The target is a HicB-like antitoxin domain protein from the Patescibacteria group. Its site is a helical face and the strands beside it, where hydrophobic side chains lie among charged ones.

The target's sequence: MNKKKILNYLIIIEPDERTGTDEPCFSVYCPILGLADSGDTIEEAMANMTELIKFHLESLSKEGEPIPIEKPEKGIIGTLQVPLPKLAKLIPA

The binder is a nanobody, starting from: QVQLQESGGGLVQAGGSLRLSCAASGNTSSVRILGWYRQAPGKEREFVAAIAYNGMTLYADSVKGRFTISRDNAKNTVYLQMNSLKPEDTAVYYCASWNKDYWGQGTQVTVSS

Here is the predicted structure of the unmutated complex.
Amino acid sequence: MNKKKILNYLIIIEPDERTGTDEPCFSVYCPILGLADSGDTIEEAMANMTELIKFHLESLSKEGEPIPIEKPEKGIIGTLQVPLPKLAKLIPA
Amino acid sequence: QVQLQESGGGLVQAGGSLRLSCAASGNTSSVRILGWYRQAPGKEREFVAAIAYNGMTLYADSVKGRFTISRDNAKNTVYLQMNSLKPEDTAVYYCASWNKDYWGQGTQVTVSS
């Protein structure tokens, strides 16, 4: 084996609360694989998701299923600043 | 920081069934995939089955269709239902994290002819 191929997956991490106890945590989601996980810190959430992705890919491979991959030209993730309208009401999402 | 405790091993006749349990305690939020490995005398430890917290499973070919892995997330416990047991299944069965950082002490399964 001359070289291992490395895959990159987009993940989304958000502050969250654990079900049942409402303890703070971080959720992590991998959209293209449809996987969700969590951790007590961002670093733990990333580590947990990394392990889950690897497990999922192993399962797909063993079943002969194709492995979804991110497309290079999928787009851009960014943020925009916009003015608050004069009579706006704000609600946390 | 994670402790894994197996139970349910024993002696059984070929064709019989056993159910192994693995209770996880400690910092379980960092251990999301648990599974079973086994080691027969004079052989290398081999993978048996694993299950992620979300229910995804992976089985070794040698046990697929005979063994079923499941979990109860509320109890932090993973189960291995072993059916149609063969003498070749005789081994010490270890509960472990899939990344192999944490291991239980092992439970003996002996399948007699």
């Amino acid at each position: 084996m001359n070289k291992k191929k490395i895959l990159n997956y987009l993940i989304i991490i958000e502050p969250d609360e654990r079900t049942g106890t409402d303890e703070p945590c971080f959720s992590v989601y991998c959209p293209i694989l449809g996987l969700a996980d969590s951790g007590d810190t961002i670093e733990e959430a990333m580590a947990n998701m990394t392990e889950l992705i690897k497990f999922h890919l192993e399962s797909l491979s063993k079943e002969g299923e194709p492995i979804p991959i991110e497309k290079p030209e999928k787009g851009i993730i960014g943020t925009l600043q916009v003015p608050l309208p004069k009579l706006a009401k704000l609600i946390p999402a | 920081q994670v402790q894994l405790q197996e139970s349910g091993g024993g002696l059984v006749q070929a064709g019989g069934s056993l159910r192994l349990s693995c209770a996880a305690s400690g910092n379980t939020s960092s251990v999301r995939i648990l599974g079973w490995y086994r080691q027969a005398p004079g052989k290398e430890r081999e993978f048996v089955a694993a299950i992620a917290y979300n229910g995804m499973t992976l089985y070794a070919d040698s046990v697929k269709g005979r063994f079923t892995i499941s979990r109860d997330n509320a109890k932090n416990t993973v189960y291995l239902q072993m059916n149609s047991l063969k003498p070749e299944d005789t081994a010490v069965y270890y509960c472990a994290s899939w990344n192999k950082d944490y291991w239980g002490q092992g439970t003996q399964v002996t399948v007699s002819s």

Residues are numbered sequentially along each chain, not by an antibody scheme. All structures and effects on binding here are a model's estimates, and none has been measured. Each design makes one swap in the working design, the best so far, which changes only when a swap is kept.

What does L58Q do in the binder's CDR2? It is predicted to be beneficial. Leucine rests against the target's Phe55, Glu58, Ser59 and Lys62. Glutamine still touches Phe55 and adds hydrogen bonds to its backbone and to Ser59. These probably outweigh the salt bridge lost between binder Asp61 and target Lys62. L58Q joins the working design.

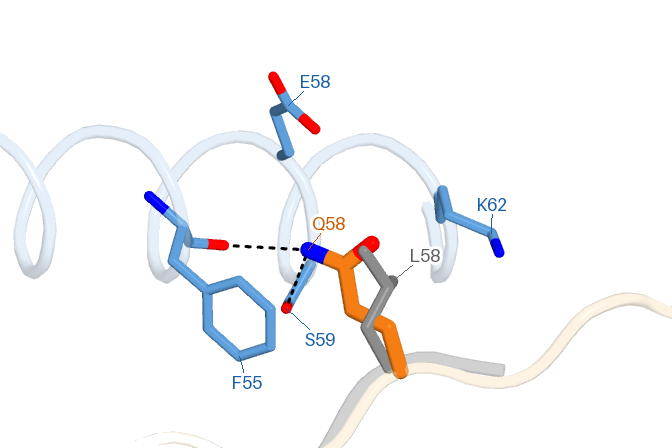
L58Q, with the old side chain in gray, the new one in orange and the target's Phe55, Glu58, Ser59 and Lys62 in blue. The close-ups each come from a single predicted structure, whose polar contacts are dashed; the text counts only contacts that most of the models share.

How does S30D fare in CDR1? The prediction is deleterious. Serine lies against the target's Glu44, so aspartate brings like charges together. Repulsion may explain why the binder's neighboring Ser29 also loses its hydrogen bonds to target Asp40, Glu44 and Asn48.

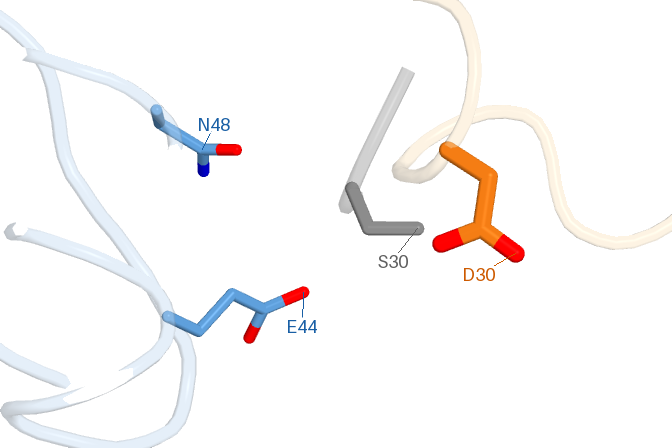
S30D beside target Glu44 and Asn48.

What about aspartate one position earlier, S29D? This swap is predicted to be deleterious. Aspartate forms a salt bridge with the target's Arg18, but sits near negative Asp40 and gives up serine's hydrogen bonds. Binder Ser30 also leaves target Glu44. The new ion pair apparently cannot cover those losses.

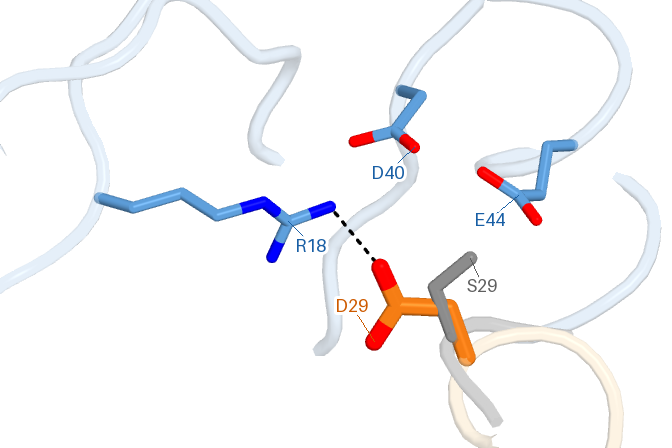
S29D with target Arg18, Asp40 and Glu44.

What follows from S30H? A neutral effect is predicted, and the swap is not kept. Where serine sits against target Glu44, histidine only grazes Glu44, Asn48 and Glu51. The binder's Ser29 keeps its bonds, which may matter more than close contact at position 30.

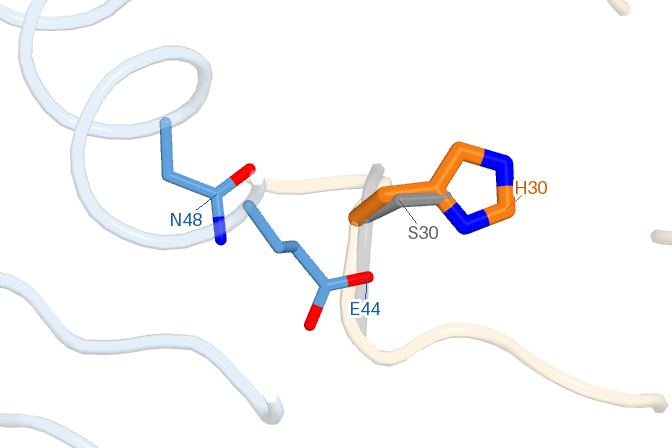
S30H near target Glu44 and Asn48.

How does the design with S29Y compare? The swap is predicted to be deleterious. Tyrosine lies along the target's Arg18, Ser38 and Gly39, hydrogen bonding to Arg18 and Ser38. However, serine's bonds disappear, as does the contact between binder Ser30 and target Glu44. New contacts seem to be no substitute for the original ones.

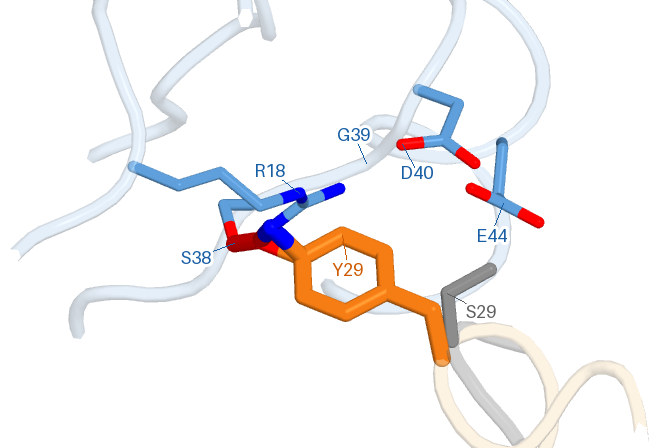
S29Y among target Arg18, Ser38, Gly39, Asp40 and Glu44.

In CDR3, what is the effect of W98L? It is predicted to be deleterious. Tryptophan covers the target's Lys54 and Phe55, while leucine meets Glu51 and Phe55. Although binder Ile33 gains contact with target Leu52, a smaller aliphatic group may cover this helical surface less well than an aromatic ring.

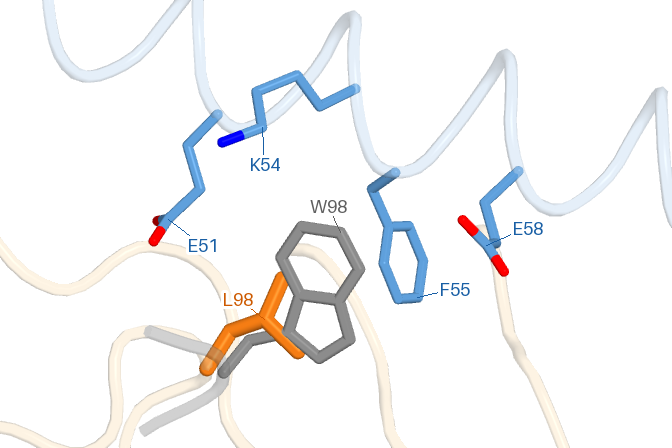
W98L facing target Glu51, Lys54, Phe55 and Glu58.

What happens with A50G in CDR2? The model predicts a deleterious effect. Alanine's methyl group presses against target Phe55, which glycine hardly reaches, and binder Trp98 loses touch with target Lys54. Even a methyl group appears to be useful filling beside the phenylalanine ring.

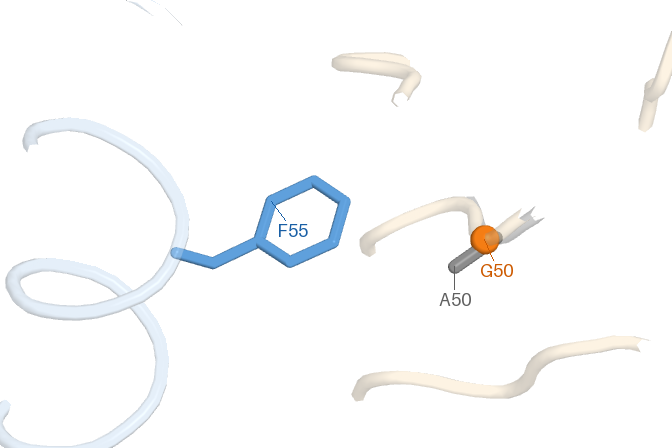
A50G next to target Phe55.

How does I33Y turn out in CDR1? It is predicted to be strongly deleterious. Isoleucine fits against the target's Glu51 and Phe55. With tyrosine, the model cannot place the binder reliably, so there are no new contacts to interpret. The larger ring may simply not fit.

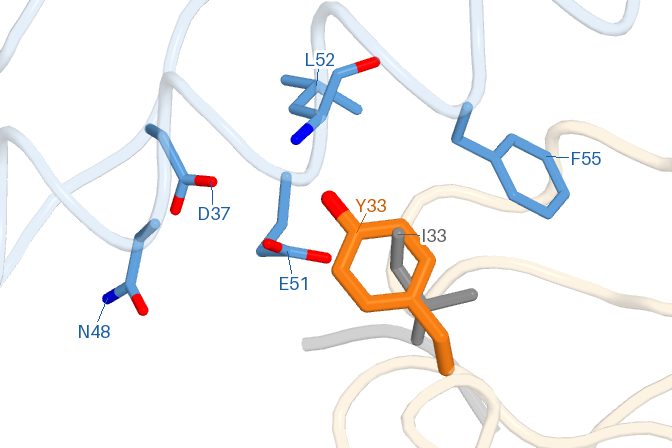
I33Y with target Asp37, Asn48, Glu51, Leu52 and Phe55.

Where does S30R leave the design? The swap is predicted to be neutral and is set aside. Arginine retains serine's contact with target Glu44, reaches Ala47 and hydrogen bonds to Asn48. The contacts do not explain why this brings no gain, though fixing a long, flexible side chain in place can be costly.

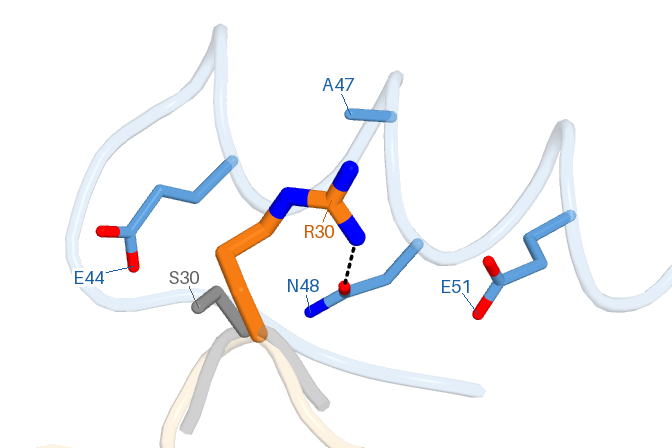
S30R alongside target Glu44, Ala47, Asn48 and Glu51.

What does S29A do? The predicted effect is deleterious. Without serine's hydroxyl, the residue merely brushes target Asn48, the hydrogen bonds are gone, and binder Ser30 parts from target Glu44. Since alanine is nearly serine's size, smallness alone seems insufficient.

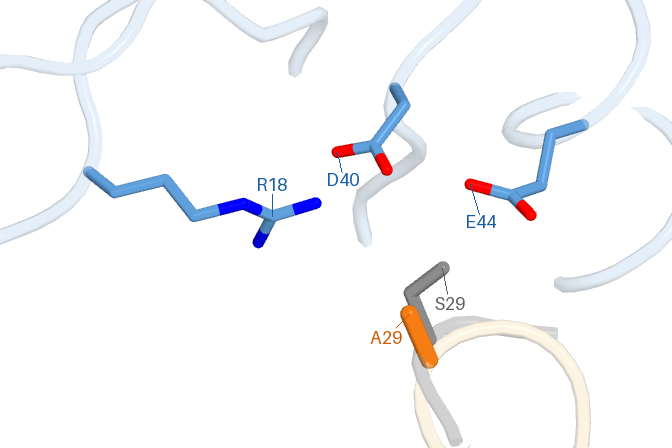
S29A near target Arg18, Asp40 and Glu44.

And a positive charge there, S29K? This is predicted to be deleterious. Lysine makes a salt bridge with target Asp40 but lies against positive Arg18, and again serine's bonds and the binder's Ser30 contact are lost. With opposite target charges so close, either charge on the binder probably meets some repulsion.

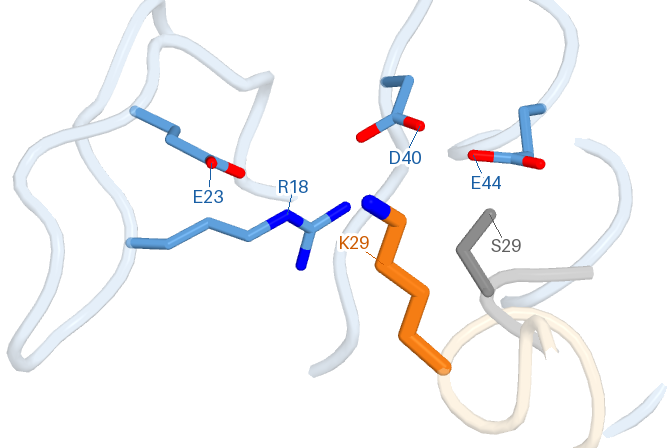
S29K among target Arg18, Glu23, Asp40 and Glu44.

Back in CDR3, how does W98Y fare? A beneficial effect is predicted. Tyrosine keeps tryptophan's contact with target Phe55, trades Lys54 for Glu51 and Glu58, and hydrogen bonds to Glu58. An aromatic ring with a polar tip plausibly suits this mixed surface, offering what leucine cannot. The working design now carries L58Q and W98Y.

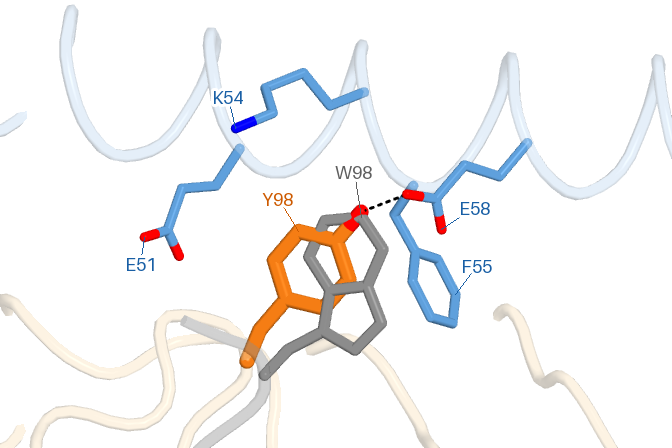
W98Y facing target Glu51, Lys54, Phe55 and Glu58.

What comes of S30N? The swap is predicted to be deleterious. Asparagine touches target Glu44 as serine does, but binder Ser29 loses its hydrogen bond to target Asp40. Binder Arg32 moves away from the like charge of target Arg18, evidently without compensating. As with aspartate, the harm may come through disturbing Ser29.

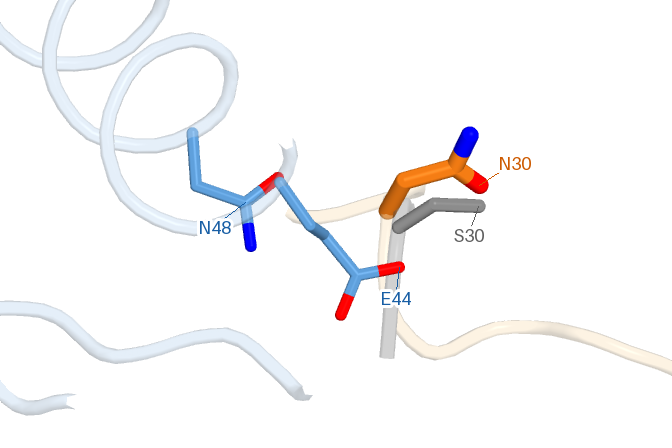
S30N beside target Glu44 and Asn48.

What does N54Q change in CDR2? It is predicted to be beneficial. Asparagine only skims the target's Leu35 and Leu52. Glutamine, one methylene longer, hydrogen bonds to the Ala36 backbone and to Asp37, and settles against Leu52. The added reach likely accounts for the gain, despite binder Met56 losing contact with target His56. N54Q is kept alongside L58Q and W98Y.

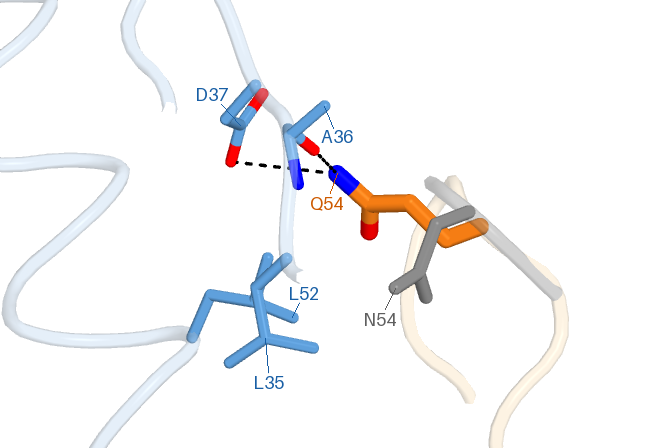
N54Q with target Leu35, Ala36, Asp37 and Leu52.

How does Q58S compare? The prediction is deleterious. By now the binder's Gln58 hydrogen bonds to the target's Phe55 backbone, Glu58, Ser59 and Lys62. Serine, presumably too short, retains only a touch on Phe55. Binder Met56 and Tyr98 also lose contact with target Phe55 and Glu51, respectively. New polar links from binder Tyr59 and Lys64 to target Lys62 and Glu63 do not appear to make up for this.

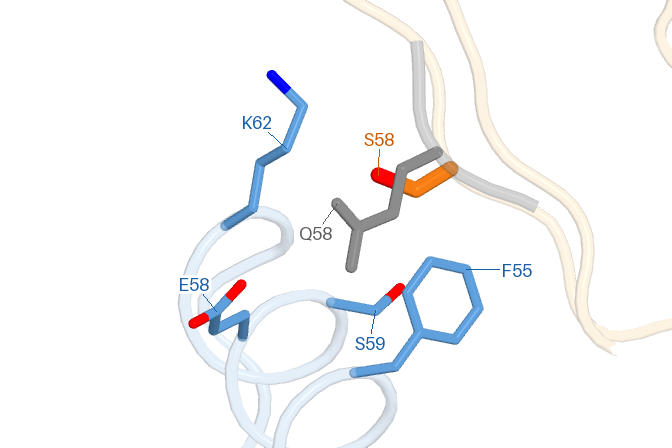
Q58S opposite target Phe55, Glu58, Ser59 and Lys62.

What is the result of Q54H? This swap is predicted to be strongly deleterious. Histidine preserves glutamine's bond to the target's Ala36 backbone but loses Asp37 and Leu52. Binder Met56 shifts from target Leu35 to His56, and binder Arg32 settles against target Asp37. A rigid ring probably cannot span strand and helix as glutamine does, though the contacts only partly explain so large a drop.

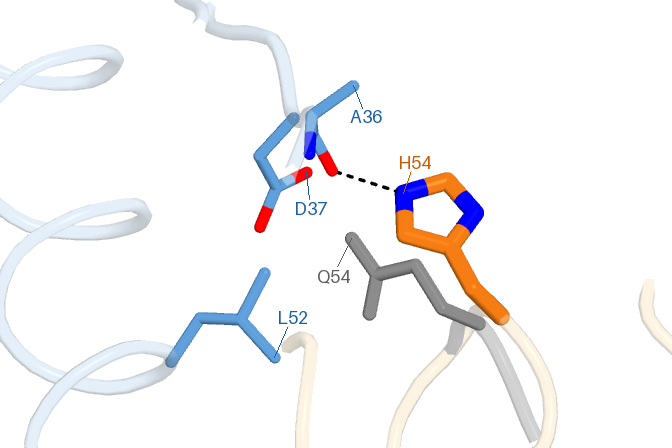
Q54H near target Ala36, Asp37 and Leu52.

And what of Q58F? A deleterious effect is predicted. Phenylalanine lies against the target's Phe55, Ser59 and Lys62 but cannot make glutamine's side-chain hydrogen bonds, and binder Met56 comes off Phe55. Binder Tyr59, Asp61 and Lys64 gain polar links to target Lys62 and Glu63, apparently too little in return. Together with leucine and serine, this suggests that position 58 needs both reach and polarity.

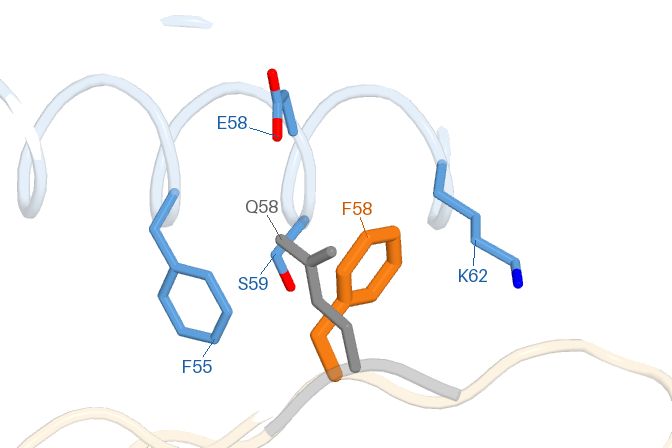
Q58F opposite target Phe55, Glu58, Ser59 and Lys62.

The best design overall combines N54Q, L58Q and W98Y. It is predicted to be far better than the start, with moderate confidence in the modelled interface.

Its sequence: QVQLQESGGGLVQAGGSLRLSCAASGNTSSVRILGWYRQAPGKEREFVAAIAYQGMTQYADSVKGRFTISRDNAKNTVYLQMNSLKPEDTAVYYCASYNKDYWGQGTQVTVSS

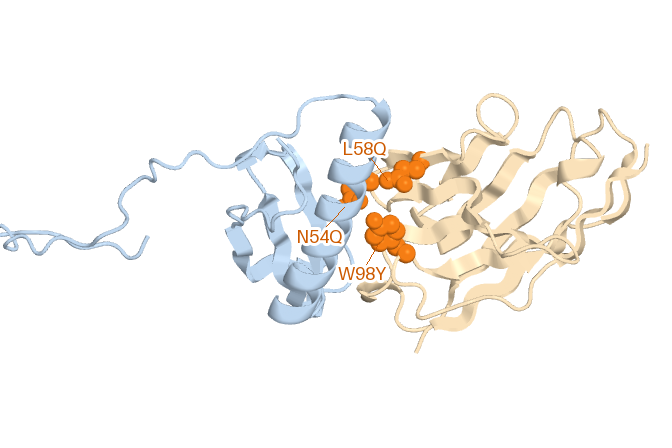
The whole final complex, with the target in pale blue, the binder in pale orange and the side chains that differ from the start as orange spheres.

For this target, the predictions favor a close hydrophobic fit around its Phe55, supplied by the binder's Ile33, Ala50, Ala52 and Met56, with neutral hydrogen-bonding groups nearby. They favor glutamine at binder position 54 to link the target's strand and helix, glutamine at 58 to reach the polar groups from the Phe55 backbone to Lys62, and tyrosine at 98 to cover Phe55 while bonding to Glu58. In CDR1, serine is preferred at 29, facing target Asp40, Glu44 and Asn48, while binder Arg32 pairs with target Asp37. Position 30 tolerates serine, histidine or arginine.

The predictions argue against charge, bulk or loss of the hydroxyl at binder position 29, aspartate or asparagine at 30, glycine at 50, short or nonpolar side chains at 58, and leucine at 98. Above all, they disfavor tyrosine at 33 and histidine at 54.